The target is an archaeal cysteine hydrolase of the isochorismatase family.

Target sequence: MNLEPDTTAVVVVDMQNGFCHPEGALYAPGSEAVIEPIAELLERAQAAGVAIVYTRDVHPPEQFEDTHYYDEFERWGEHVVEGTWGAEIVDELPAEEADLIVEKHTYNAFYETELEGWLSARGITDLVFCGTLANVCVLHTGGSAGLRDFRPVLVEDCIGHIEEDHREYALEHADWLFGEVVESDDLEFASTRRRDDPASSG

Starting minibinder sequence: MNLTPEEELAALIERNRVLGAEWRRIEAEKPDADDPEAAKRRLRELNRRIRATQQRQNYVFKQM

Predicted complex (target, then binder):
């Protein structure tokens, strides 16, 4: 599969210390396992001039103190709290070179964020998804992208999971309904456009 | 066991590092032709142990 660099963005979903590192409150070894493949994908994408977007799931401190009927924190405990090490993107990825870092408070990086507007202003049509977790933030964000007329491409060897059955379902669901599932070795970012050279117009 | 909170936290983090390494190793193994679901059962068990360790880490951290 070839994707035009000028109209493609790679979206790195929630590759944060809290999910990817053994010290993290919601550590998943399947998320840790995809750090290296994601770094390799980003190297190729960046060399081709593809836009790089990261998402961060971030919760304000008070969100964990006063929840009466929505009990996400009761289910999983405190995680990715604003201003903590757990909320930061893993050091192994070059987040300082990102074109955008989106902070979100839900499983959907489009919900109440600048993501859609930022992508549309750049003429982006194709979104290459990697990150974690396959059946949570990746699935919800990928499905939301499809509803917004972006083309979601899920890179299965760059997508983390806890339960293999959940990963298999999430990727099958995406392939069935809203996107395409590929391996990173099947992606290329080569420009195929014929150039209109301004100097030749004379 | 009468470990300090700091000592218990360090032990729990090390346990998750070991469990995570085992998880990645099992996921990389070639499926057993006689029982192709064996790896998934082992990974589910490791997931349960990792989750229990995380819950204990969070409890110990709150006590500090």
């Amino acid at each position: 599969m070839n994707l035009e660099p000028d109209t493609t963005a790679v979206v790195v979903v929630d590759m944060q210390n809290g999910f990817c590192h053994p010290e993290g409150a919601l550590y998943a070894p399947g998320s840790e396992a995809v750090i290296e493949p994601i770094a390799e994908l980003l190297e190729r994408a960046q060399a081709a001039g593809v836009a790089i977007v990261y998402t961060r799931d971030v919760h304000p401190p008070e969100q964990f103190e006063d929840t009466h009927y929505y009990d996400e924190f009761e289910r999983w405990g405190e995680h990715v709290v604003e201003g903590t090490w757990g909320a930061e993107i893993v050091d192994e990825l070059p987040a300082e070179e990102a074109d955008l870092i989106v902070e979100k408070h839900t499983y959907n990086a489009f919900y109440e964020t600048e993501l859609e507007g930022w992508l549309s202003a750049r003429g982006i049509t194709d979104l290459v998804f990697c990150g974690t977790l396959a059946n949570v933030c990746v699935l919800h964000t990928g499905g939301s992208a499809g509803l917004r007329d972006f083309r979601p491409v899920l890179v299965e060897d760059c997508i983390g999971h806890i339960e293999e059955d959940h990963r298999e379902y999430a990727l099958e669901h995406a392939d069935w309904l809203f996107g395409e599932v590929v391996e990173s070795d099947d992606l290329e970012f080569a420009s195929t456009r014929r150039r209109d050279d301004p100097a030749s117009s004379g | 066991m009468n470990l300090t909170p700091e000592e218990e936290l360090a032990a729990l983090i090390e346990r998750n590092r070991v469990l995570g390494a085992e998880w990645r190793r099992i996921e990389a193994e070639k499926p057993d032709a006689d029982d192709p679901e064996a790896a998934k059962r082992r990974l589910r068990e490791l997931n349960r142990r990792i989750r229990a360790t995380q819950q204990r880490q969070n409890y110990v951290f709150k006590q500090m």

All structures and outcomes here are computed predictions, assessed at the binding interface, and none is measured.

## Step 1: position 16

Q: What does Asn16Phe, in the binder's first helix, do to the starting design?

A: The variant is predicted to bind worse. Asn16 rests against the target's Tyr27, whereas with phenylalanine the binder cannot be placed reliably. The ring may be too bulky here, though no dependable contacts confirm that. The starting design remains the reference, the best design so far.

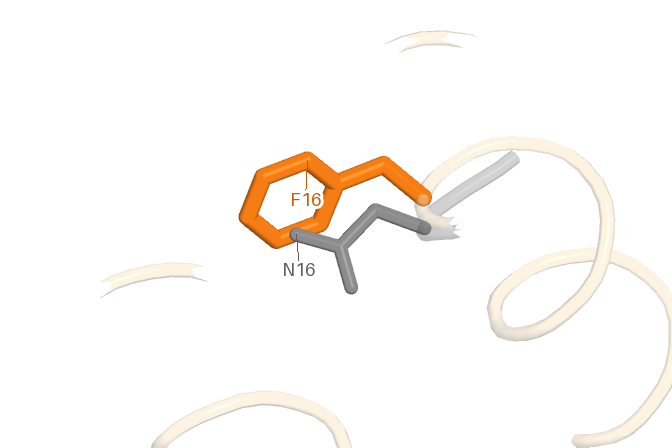
Asn16Phe with the old binder overlaid on the new pose, the old side chain gray and the new one orange; target residues, blue in other close-ups, are too distant to draw. Only one of the repeated predictions is pictured each time, with dashes for its possible hydrogen bonds; the discussion ignores those that don't recur across predictions.

## Step 2: position 61

Q: How does Phe61Arg, in the binder's second helix, fare?

A: It is expected to be a far stronger binder and becomes the reference. Phe61 has no lasting contact with the target, while arginine hydrogen-bonds to the backbone of target Glu23. Its long reach and hydrogen-donating tip probably give this end of the helix an anchor.

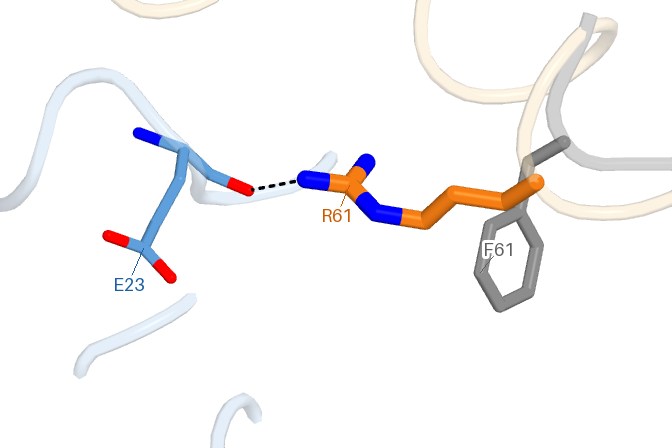
Phe61Arg beside target Glu23.

## Step 3: position 23

Q: What happens when Trp23Tyr exchanges aromatic side chains in the first helix?

A: Predicted binding is far worse, so tryptophan stays. Trp23 lies against target Pro29, Gly30 and His161. Tyrosine keeps only Pro29 of these, and binder Arg24 loses its own Pro29 contact. New hydrogen bonds, from tyrosine to the backbone of target Ile162 and from binder Glu27 to target His161, apparently cannot make up for tryptophan's broad ring.

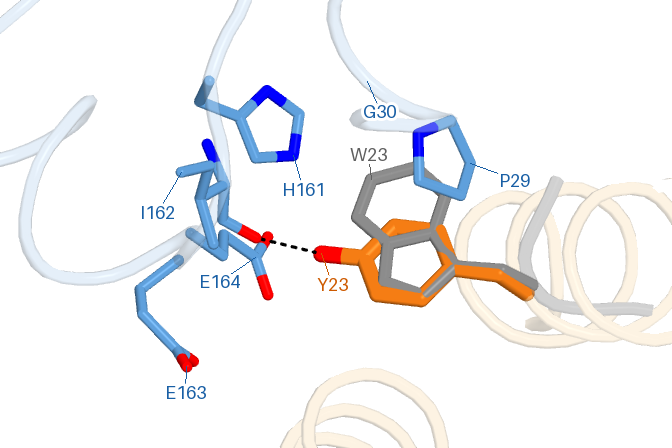
Trp23Tyr among target residues including Pro29, Gly30, His161 and Ile162.

## Step 4: position 51

Q: Does Arg51Met, in the second helix, make a difference?

A: Predicted binding is about the same, and the reference stands. Arg51 touches target Trp76, while methionine finds no consistent partner, suggesting that this contact contributes little.

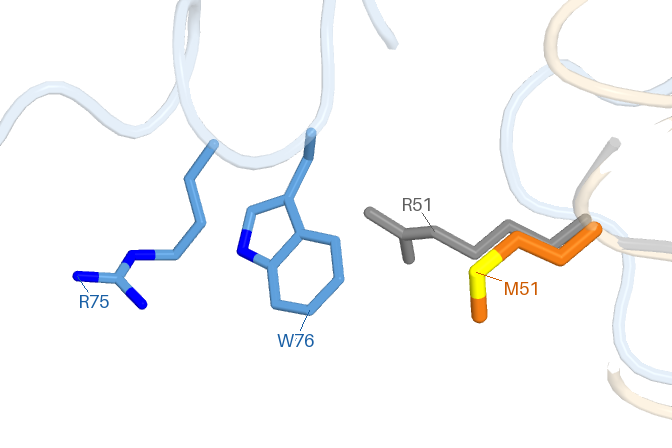
Arg51Met with target Arg75 and Trp76.

## Step 5: position 24

Q: What follows from Arg24Asp, a charge reversal in the first helix?

A: This variant is expected to be a much weaker binder and is dropped. Arg24 fits against target Pro29, Glu32 and Ala33, forming a salt bridge with Glu32. With aspartate, no trustworthy binding arrangement emerges. A short, negative side chain would plausibly lose that fit and repel the glutamate.

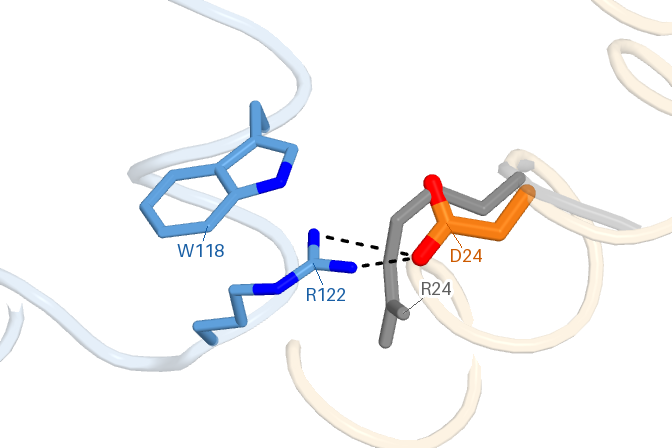
Arg24Asp with the old binder overlaid on the new pose, showing target Trp118 and Arg122.

## Step 6: position 47

Q: How does Asn47Arg, in the second helix, compare with the reference?

A: It is predicted to bind worse, so asparagine is retained. Asn47 touches target Ile162 and hydrogen-bonds to its backbone and to target Glu163. Arginine still touches Ile162 and forms a salt bridge with Glu163, and binder Trp23, Glu27 and Arg44 gain contacts. The lost backbone bond, well suited to a compact amide, may matter more than these additions.

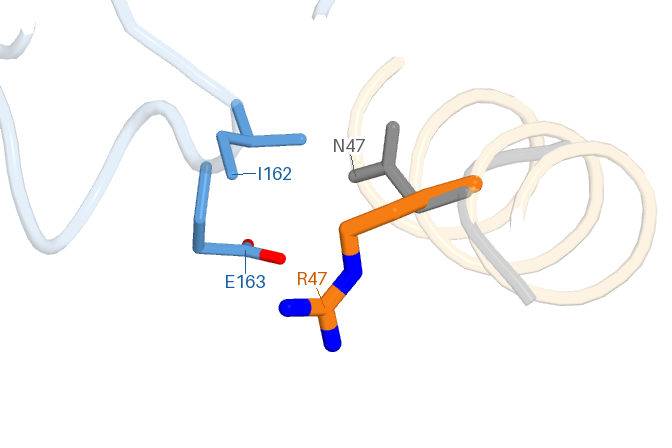
Asn47Arg beside target Ile162 and Glu163.

## Step 7: position 27

Q: What is the effect of Glu27Pro in the first helix?

A: The design is expected to bind about equally well, and the replacement is not kept. Glu27 sits near target Glu164, which is also negative, while proline makes no persistent contact. Relief from repulsion might be offset by proline's tendency to disturb helices.

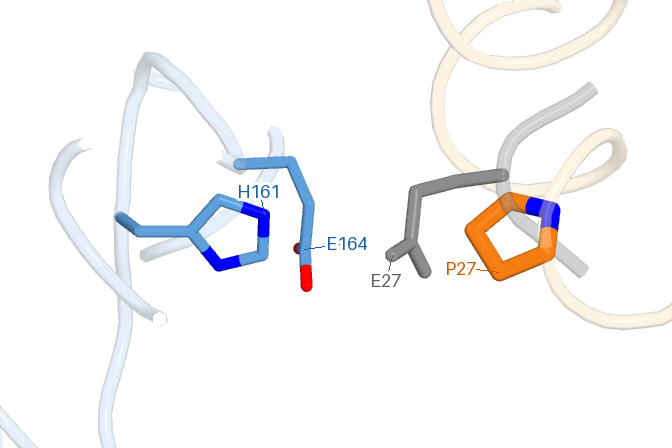
Glu27Pro with target His161 and Glu164.

## Step 8: positions 27 and 30

Q: What do Glu27Asp and Lys30Leu do together in the first helix?

A: The pair is predicted to bind better, and both enter the reference. The shorter Asp27 hydrogen-bonds to target His161, although it remains near the negative Glu164. Leu30 leans against that target glutamate, where Lys30 had no regular partner. Either the hydrogen bond or leucine's nonpolar contact could help, but their effects cannot be separated.

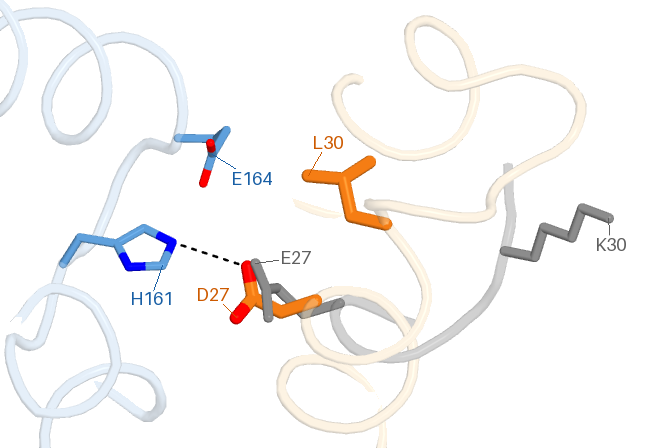
Glu27Asp and Lys30Leu with target His161 and Glu164.

## Step 9: position 54

Q: What comes of shortening a second-helix amide with Gln54Asn?

A: The result is expected to be a stronger binder and becomes the reference. Both amides hydrogen-bond to the backbone of target Tyr27, but asparagine nestles against Tyr27 instead of target Ala25 and Leu26. Binder Asn16 and Asn58 gain hydrogen bonds to the target backbone at Pro22 and Ala25, respectively, while binder Lys40 loses its contact with target Glu164 and its salt bridge with Asp165. The shorter side chain may let the helices settle more snugly along the loop carrying Tyr27.

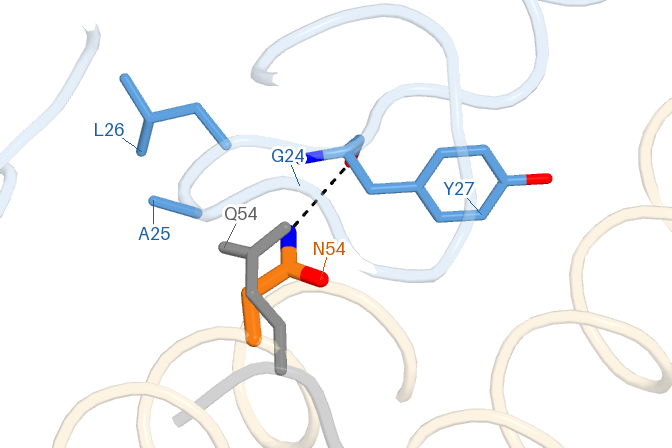
Gln54Asn beside target Gly24, Ala25, Leu26 and Tyr27.

## Step 10: position 13

Q: How does the binder respond to Ile13Leu in its first helix?

A: Predicted binding is essentially unchanged, and isoleucine stays. Leucine keeps the contact with target Glu23 and adds Pro22. Binder Lys62 gains a salt bridge with target Glu78, but binder Asn58 loses its hold on target Ala25, so gains and losses may cancel.

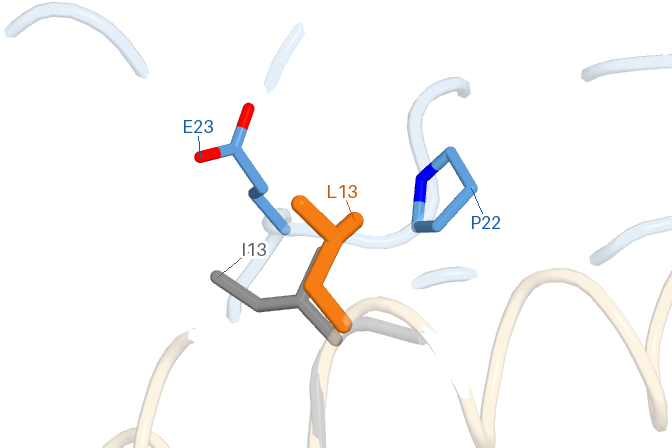
Ile13Leu with target Pro22 and Glu23.

## Step 11: position 23

Q: What about Trp23Val, which puts a small, branched side chain in the first helix?

A: It is predicted to bind worse and is set aside. Valine reaches target Pro29 but misses Gly30 and His161, presumably because it is too small. Binder Lys40 regains its salt bridge with target Asp165, but binder Asn47 and Asn58 lose hydrogen bonds, and Arg24 fits less closely against target Glu32.

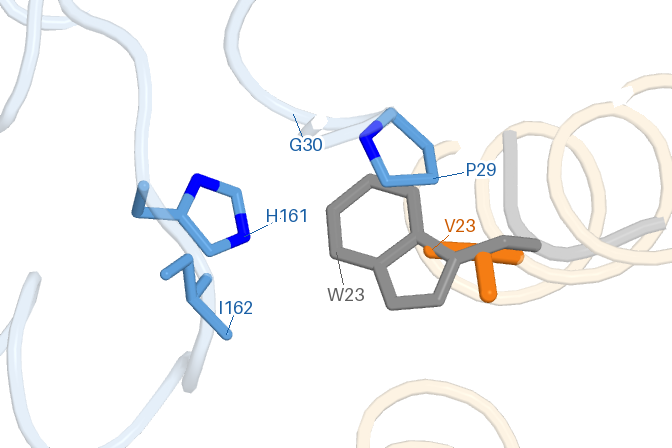
Trp23Val with target Pro29, Gly30, His161 and Ile162.

## Step 12: position 23

Q: And Trp23Thr, which places a hydroxyl group there?

A: A weaker binder is again expected, and the reference keeps tryptophan. Threonine also retains only target Pro29, with the same salt bridge returning at binder Lys40. Tyrosine, valine and threonine all give up target Gly30 and His161, which suggests that covering this whole patch matters.

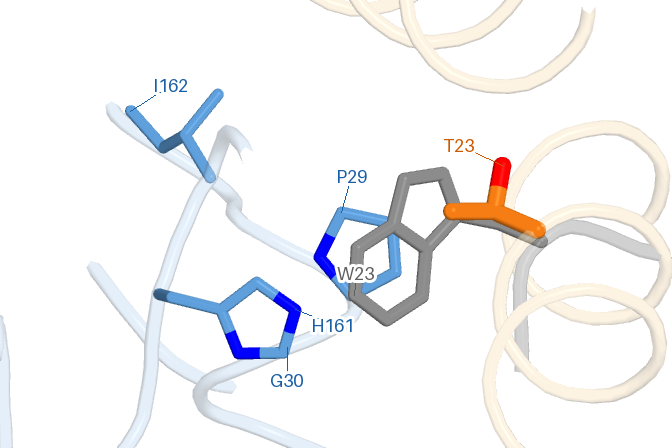
Trp23Thr with target Pro29, Gly30, His161 and Ile162.

## Step 13: positions 57 and 61

Q: How do Gln57Trp and Arg61Asn fare together in the second helix?

A: The combination is predicted to bind worse, and neither is kept. Gln57 and Arg61 hydrogen-bond to the target backbone at Pro22 and Glu23, respectively. Trp57 instead touches target Ala25, Asn61 has no stable partner, and binder Ile50, Asn54 and Asn58 lose contacts along the same loop. Losing the backbone bonds is a likely cause, though neither replacement can be blamed alone.

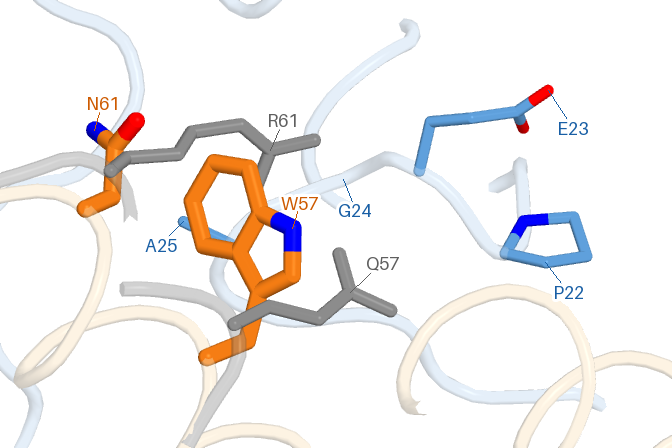
Gln57Trp and Arg61Asn beside target Pro22, Glu23, Gly24 and Ala25.

## Step 14: position 24

Q: What does Arg24Lys do in the first helix?

A: Expected binding holds about level, and arginine stays. Lysine lies less closely against target Glu32 but preserves the salt bridge and the contacts with Pro29 and Ala33, while binder Lys40 pairs with target Asp165. Taken with the aspartate result, this suggests that a long, positive side chain is what counts.

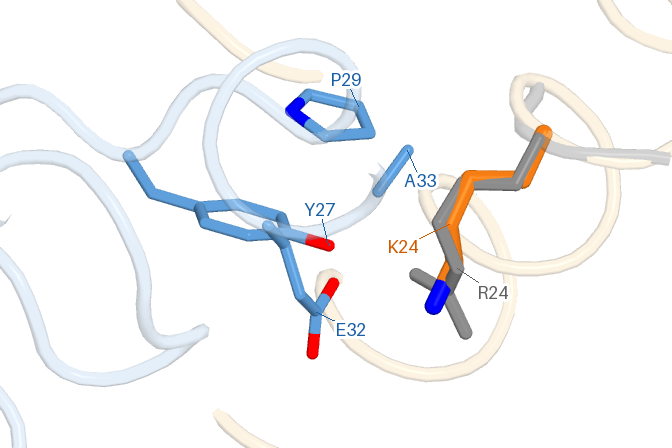
Arg24Lys with target Tyr27, Pro29, Glu32 and Ala33.

## Step 15: position 62

Q: What is the outcome of Lys62Leu, near the end of the second helix?

A: It is predicted to bind much like the reference and is not adopted. Lys62 only grazes target Glu78, and leucine makes no sustained contact, so little seems to depend on this position.

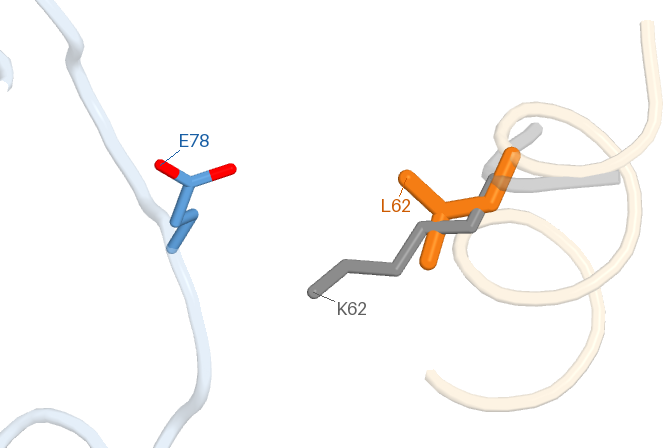
Lys62Leu with target Glu78.

## What the predictions favor

The best design overall carries Glu27Asp, Lys30Leu, Gln54Asn and Phe61Arg. It is predicted to bind far better than the start, with a confidently modelled interface.

Final sequence: MNLTPEEELAALIERNRVLGAEWRRIDAELPDADDPEAAKRRLRELNRRIRATNQRQNYVRKQM

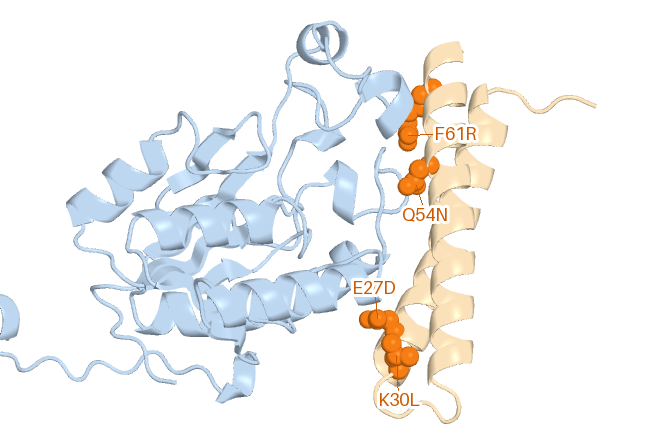
The final complex, with the target pale blue, the binder pale orange and side chains that differ from the start as orange spheres.

Along the target loop from Pro22 to Tyr27, the predictions favor polar side chains long enough to meet the backbone without crowding it: arginine at binder position 61 and asparagine at 54, supported by Asn16, Gln57 and Asn58. They also favor tryptophan at 23 to span target Pro29, Gly30 and His161, arginine or lysine at 24 to pair with target Glu32, and asparagine at 47 to meet the backbone of target Ile162. Binder Asp27 and Leu30 are favored as a pair, while positions 13, 51 and 62 tolerate the replacements tried.

On the binder, the predictions argue against phenylalanine at 16, smaller side chains at 23, aspartate at 24, arginine at 47, and tryptophan at 57 combined with asparagine at 61. Added salt bridges do not appear to compensate for losing tryptophan's broad coverage or a well-placed hydrogen bond to the target's backbone.